Target, the bacterial UPF0102 protein GX421_01690: MSRSSALGKKGEEMAALLLVSKGFEIICKNYKTKHGEIDIICKKGSNLLFVEVKRRSTNIFGAPLESLPAKRVGRMADAAMMFLSENQEFQESQIQLALVGISNGKTCIVPVDCNI

Starting antibody Fv, with heavy and light chains each numbered sequentially: VH: EVQLVESGAEVKKPGSSVKVSCKASGGTSNIYEFTWVRQAPGQGLEWVGGFLSILGFTNYAQKFQGRVTITADESTSTAYMELTSLTSEDTAVYYCARFDTSAEDNSNPWGQGTLVTVSS VL: DIQLTQSPSSLSASVGDRVTITCQASQDILFFLNWYQQKPGKAPNLLIYDATNLQTGVPSRFRGSGSGTDFTFTISSLQPEDIATYYCQQNLVVPFTFGQGTRLEIK

Here is the predicted structure of the unmutated complex.
């Protein structure tokens, strides 16, 4: 789902800065397909990370982030597969889906299990 | 190449506070992660807290929450860690470390350590 | 908090030996694992970042591998100057915890 609100846009910018601080290069923001979307796609060496930016949640830092709805995970995976089909240079990359959480001066990066 | 120099050793009484400084030199990036780690005598490494410069976020390990404050002064390239309500269990070497995302080639990104001794 | 468990806690080996140390995370940390060497009386020194990448200036006999929850650190041919304590650290989720350390001695 595309986020166009000022609050959502600020969260994506903060997430991108966090990823850059971890040494990632931002490849693409707001990648959308018919069936799914990715907020941020970034790489570091051979690692390619497909990121969903999670808005404020009371459970982001101690919560089971595995509670991300299966439909959302499926949409991320579909969009990730489309990106890989369109960008052959990443076919050999180590692929990971992740959530980046933003909450009042705190951030986290949490892996998302998927069948890619 | 970033070099970190910490303030000198301190001897403190229980209940007092200590403020350790860490001055960075040689680096030019404004994107870095700044960390404080301590090591009690004969013990392992313990993360105290950190500062993410680009976002201005400061995080602390829960056991130090409420007693520790990490700040930075960009004009002097110096970071500070202040720990209050000291007990003998706070006796440790306090290290600062800084990782610059634009360069991973600094062979010594840690300060030399500051011994803080808390004795009654 | 993410707990990191190193194995073994200590070991003795001879010059020229292959040394292996493992680090197991209590939850998936992707590749966000660093390995440090600490010699007595000195600050820790970064050897490996992001599980597998050798820090600049670090000898090629040091290697890291793994992802997810299981990580391995290897010294391919132990040298006398490798006497140290070795720590893993995760830097994915605050607090950025360390393993308990592995003390390495030369026989």

The site spans a helical stretch of the target (M14 to K22), the loop residue F24, and strands bearing K44 and K106 to P111. The heavy chain initially lies mostly along the helix, while the light chain covers target F24, K44, I109 and P111. All structures and binding changes described here are computational predictions, not observations.

Step 1 is heavy I31Y+I54F with light D50T+L92K, and predicted engagement of the target wanes sharply. Heavy I31 and I54 originally rest on the target helix, light D50 forms a salt bridge with target K44, and light L92 meets target I109. The variant cannot be placed reliably, and no single change can be blamed. The starting design remains the baseline.

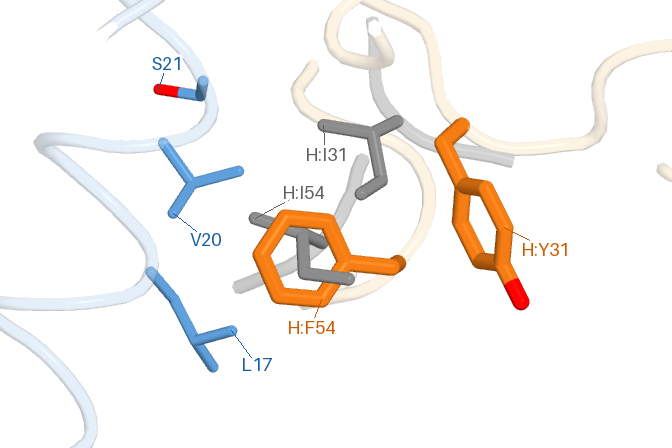
Heavy I54F and I31Y overlaid on the earlier pose near target L17, V20 and S21, with old side chains gray, new ones orange and target residues blue. Dashes in these pictures mark polar contacts in a single prediction; the text goes by what most predictions agree on, which may be fewer bonds.

In step 2, the model suggests that light L92Y leaves affinity far lower than before. The leucine lies against target I109, whereas the tyrosine variant has no dependable binding geometry. An aromatic ring may be too bulky here, and the leucine stays.

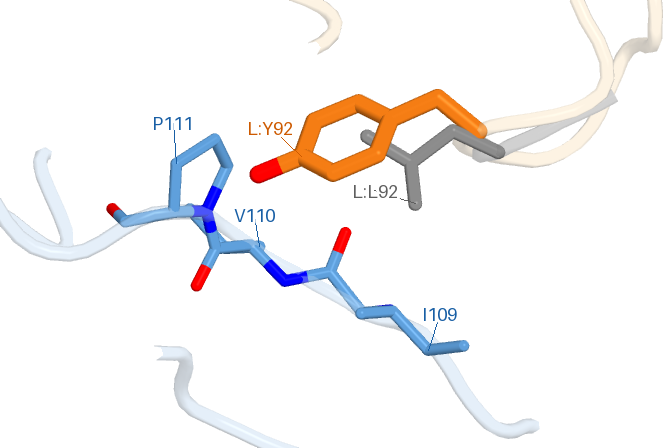
Light L92Y overlaid on the earlier pose near target I109, V110 and P111.

In step 3, the complex with heavy N59R is predicted to be much less tight than the baseline. The asparagine only brushes target G105 and K106, and with arginine the complex is too uncertain to assign contacts. A long, positive side chain may sit poorly beside the target's lysine. The change is dropped.

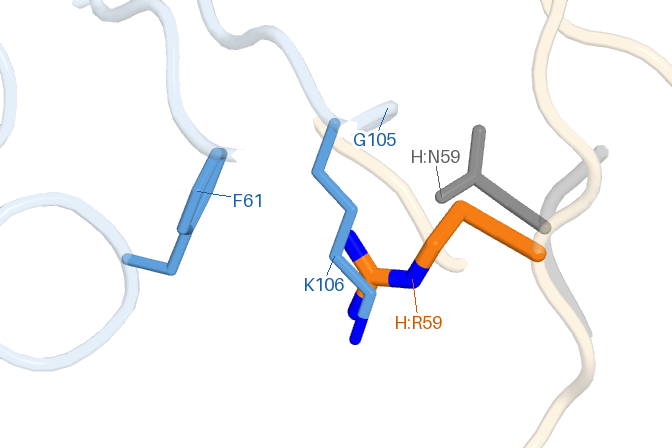
Heavy N59R overlaid on the earlier pose near target F61, G105 and K106.

Step 4 is light F96Y, and modelled engagement intensifies. The phenylalanine scarcely reaches target K22, but the tyrosine hydrogen-bonds to it, and light V93 gains contact with target C108. A polar group plausibly suits the lysine better than a bare hydrocarbon ring does. This variant becomes the baseline.

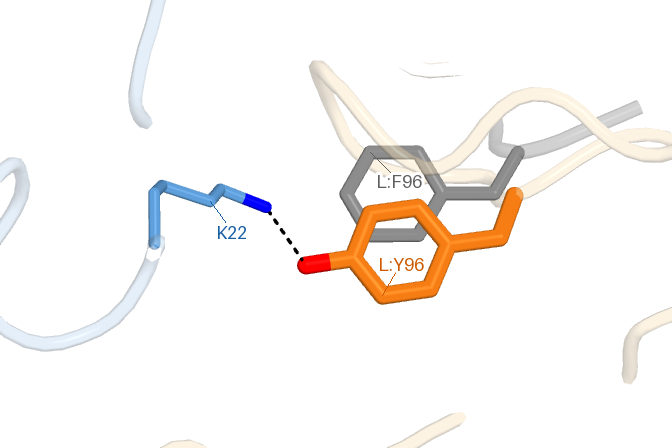
Light F96Y beside target K22.

In step 5, heavy L52F leaves computed affinity far lower. The leucine grazes target L18 and S21, while the phenylalanine holds no consistent contact. The antibody shifts on the target and light V93 loses target C108, suggesting that the ring does not fit the original arrangement. The baseline stands.

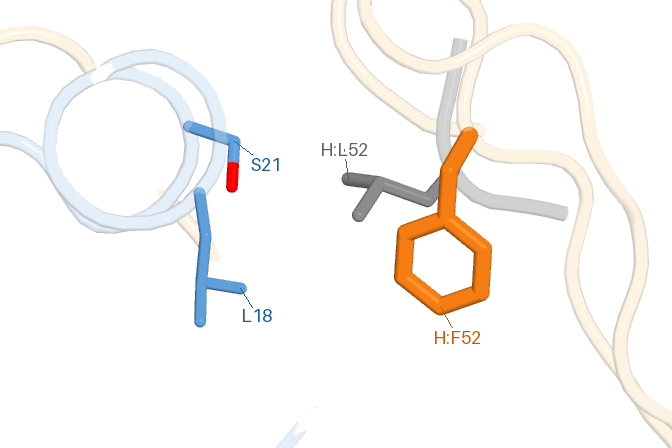
Heavy L52F near target L18 and S21.

In step 6, light F32W is expected to bind much less tightly than the baseline. The phenylalanine nestles against target K22 and F24, but the model finds no convincing placement with tryptophan. The larger indole may overfill this space, and it is not kept.

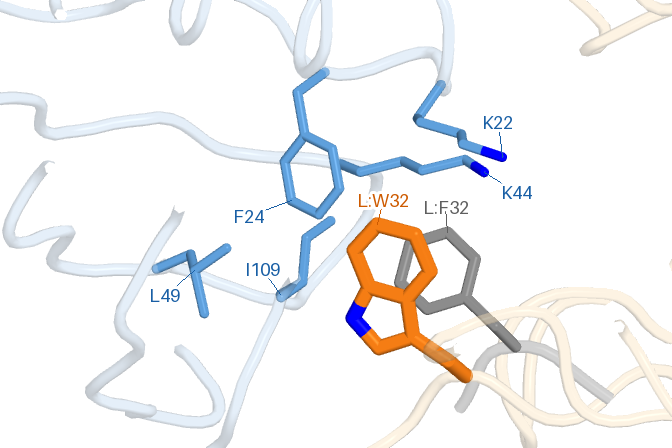
Light F32W among target K22, F24, K44, L49 and I109.

Step 7 is heavy F57S, and predicted engagement persists essentially unchanged. The phenylalanine covers target M14, I102, G105 and T107, whereas serine only skims G105. The salt bridge from heavy E33 to target K22 also disappears, as does the contact of light V93 with target C108. Despite its broad footprint, the ring apparently contributes little overall. The baseline keeps F57.

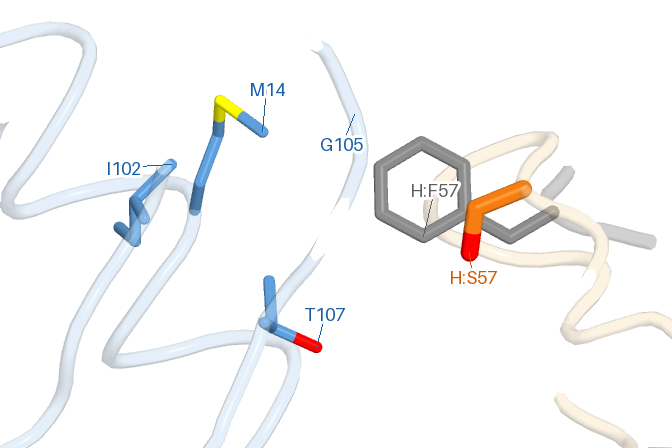
Heavy F57S near target M14, I102, G105 and T107.

In step 8, the model suggests that light D50E leaves affinity far below the baseline. Both acids form a salt bridge with target K44, and glutamate also leans against that lysine, although light V93 loses target C108. These contacts do not explain so large a drop. The aspartate is retained.

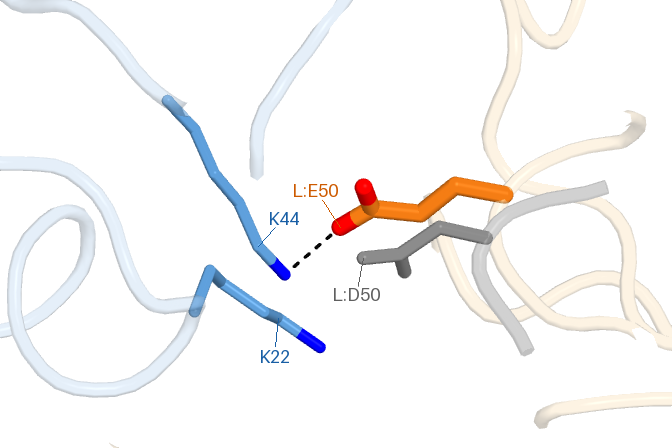
Light D50E near target K22 and K44.

In step 9, the complex with light V93D is predicted to be tighter than the baseline. The valine touches target C108 and I109. Aspartate keeps the C108 contact and hydrogen-bonds to the I109 backbone, so a short polar side chain seems to suit this exposed strand. The gain comes despite loss of the salt bridge between heavy E33 and target K22. The change is carried forward.

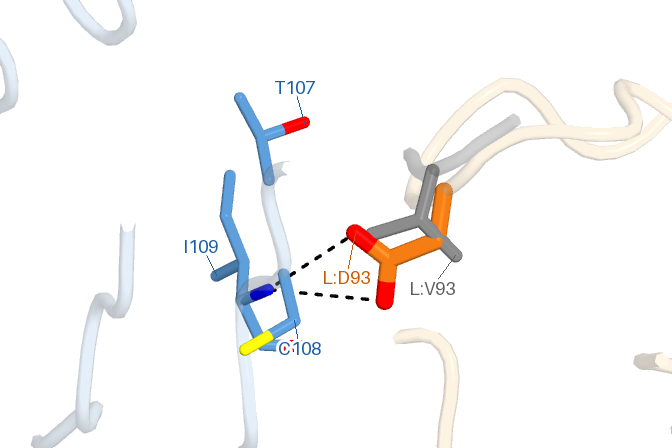
Light V93D beside target T107, C108 and I109.

Step 10 is heavy I31N+I54L+F57E with light D93N, and computed engagement intensifies. Heavy position 31 trades contact with target S21 for a hydrogen bond to the target V20 backbone, while heavy position 54 moves from target L17 to V20 and S21. Heavy E57 gives up the ring's contacts with target M14 and G105, lies along K106, and hydrogen-bonds to both the backbone and side chain of T107. Its neighbours, heavy T58 and N59, gain hydrogen bonds to target K106.

Light N93 preserves the bond to the target I109 backbone, which therefore needs no negative charge, and light D28 is no longer close to the like-charged target D113. The added hydrogen bonds may underlie the gain, but no one change can be credited. All four enter the baseline.

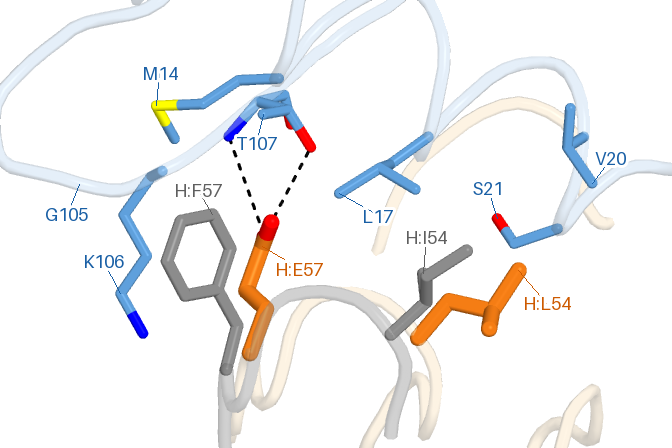
Heavy F57E and I54L near target M14, L17, V20, S21, K106 and T107.

In step 11, the model suggests that heavy L55I leaves affinity about where it was. Both isomers cover target M14, L17 and L18, and heavy L54 now reaches L17 too. This hydrophobic patch appears to accept either branching pattern. The baseline keeps the leucine.

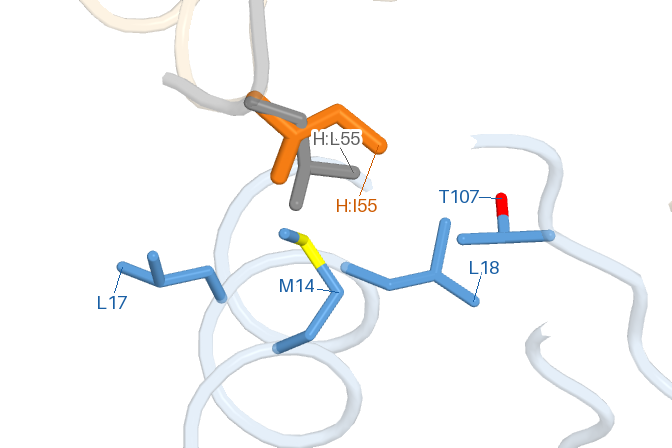
Heavy L55I near target M14, L17 and L18.

In step 12, light Y96H is expected to bind about as tightly as the baseline. Histidine makes only faint contact with target K22, and the tyrosine's hydrogen bond is lost. That bond thus seems dispensable in this background, where a polar ring may suffice. Tyrosine remains.

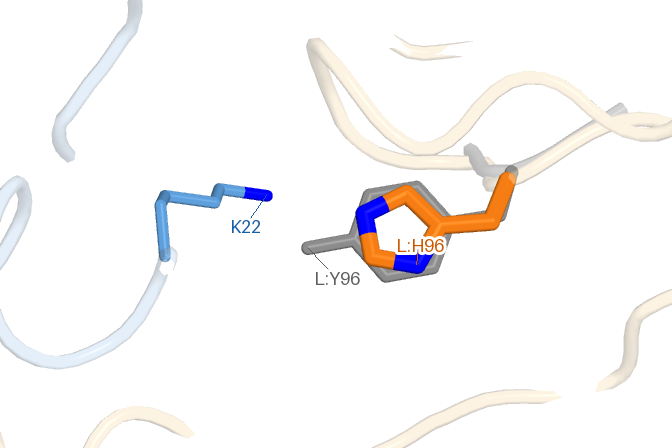
Light Y96H beside target K22.

Step 13 is light L30R+F31Q+L92I+N93S, and modelled engagement wanes steeply. In the baseline, light L30 meets target P111, light F31 meets target F24 and N47, and light L92 and N93 together span target C108, I109 and P111. The variant yields no trustworthy complex. Lost hydrophobic coverage is a possible cause, but the changes cannot be separated, and none is kept.

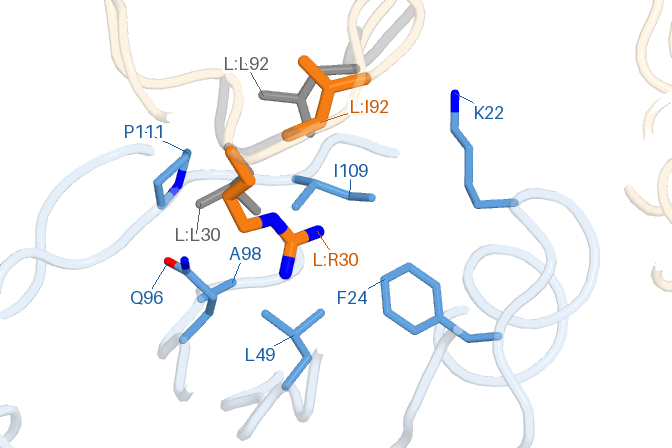
Light L92I and L30R overlaid on the earlier pose near target F24, Q96, I109 and P111.

In step 14, heavy L54K leaves predicted affinity roughly where it was. The leucine rests on target V20 and S21, while lysine lightly touches L17 and V20. Close hydrophobic contact seems optional here, and the baseline is unchanged.

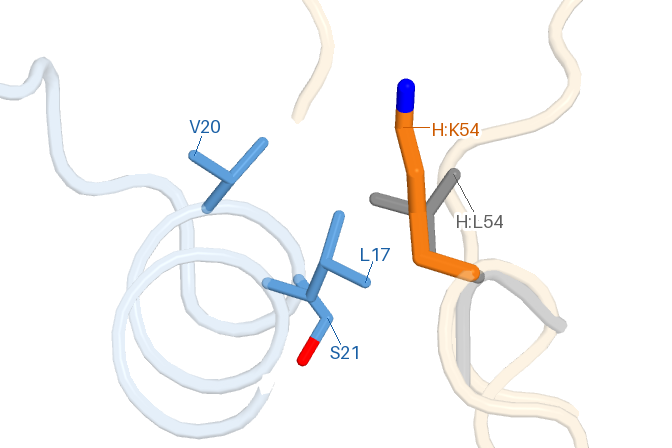
Heavy L54K near target L17, V20 and S21.

The best design comes from step 10, carrying heavy I31N+I54L+F57E and light V93N+F96Y relative to the start. It is predicted to bind far better than the starting antibody, through a confidently modelled interface.

Final sequence: VH: EVQLVESGAEVKKPGSSVKVSCKASGGTSNNYEFTWVRQAPGQGLEWVGGFLSLLGETNYAQKFQGRVTITADESTSTAYMELTSLTSEDTAVYYCARFDTSAEDNSNPWGQGTLVTVSS VL: DIQLTQSPSSLSASVGDRVTITCQASQDILFFLNWYQQKPGKAPNLLIYDATNLQTGVPSRFRGSGSGTDFTFTISSLQPEDIATYYCQQNLNVPYTFGQGTRLEIK

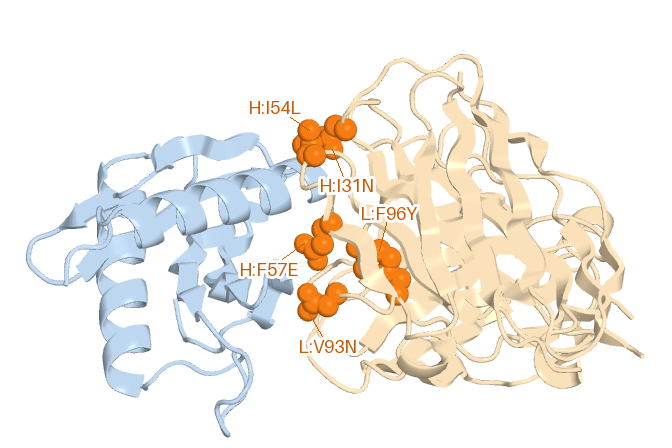
The final complex, with the target pale blue, the antibody pale orange and side chains that differ from the start as orange spheres.

Overall, the predictions favor closely fitted hydrophobic side chains supported by hydrogen bonds to the target backbone. On the light chain, they favor F32 against target K22 and F24, L92 against I109 and P111, and aspartate at 50 facing K44. Light L30 and F31 extend the hydrophobic surface, though neither is tested alone. Light 93 suits aspartate or asparagine bonding to the target I109 backbone, and light 96 suits tyrosine or histidine near target K22.

On the heavy chain, leucine or isoleucine at 55 covers target M14, L17 and L18, while 54 tolerates leucine or lysine and 57 needs no aromatic ring. Heavy N31 and E57 bond to target V20 and T107, respectively, but are favored only as part of a combination. The predictions argue against larger aromatics at light 32, light 92 and heavy 52, arginine at heavy 59, and lengthening light D50 to glutamate.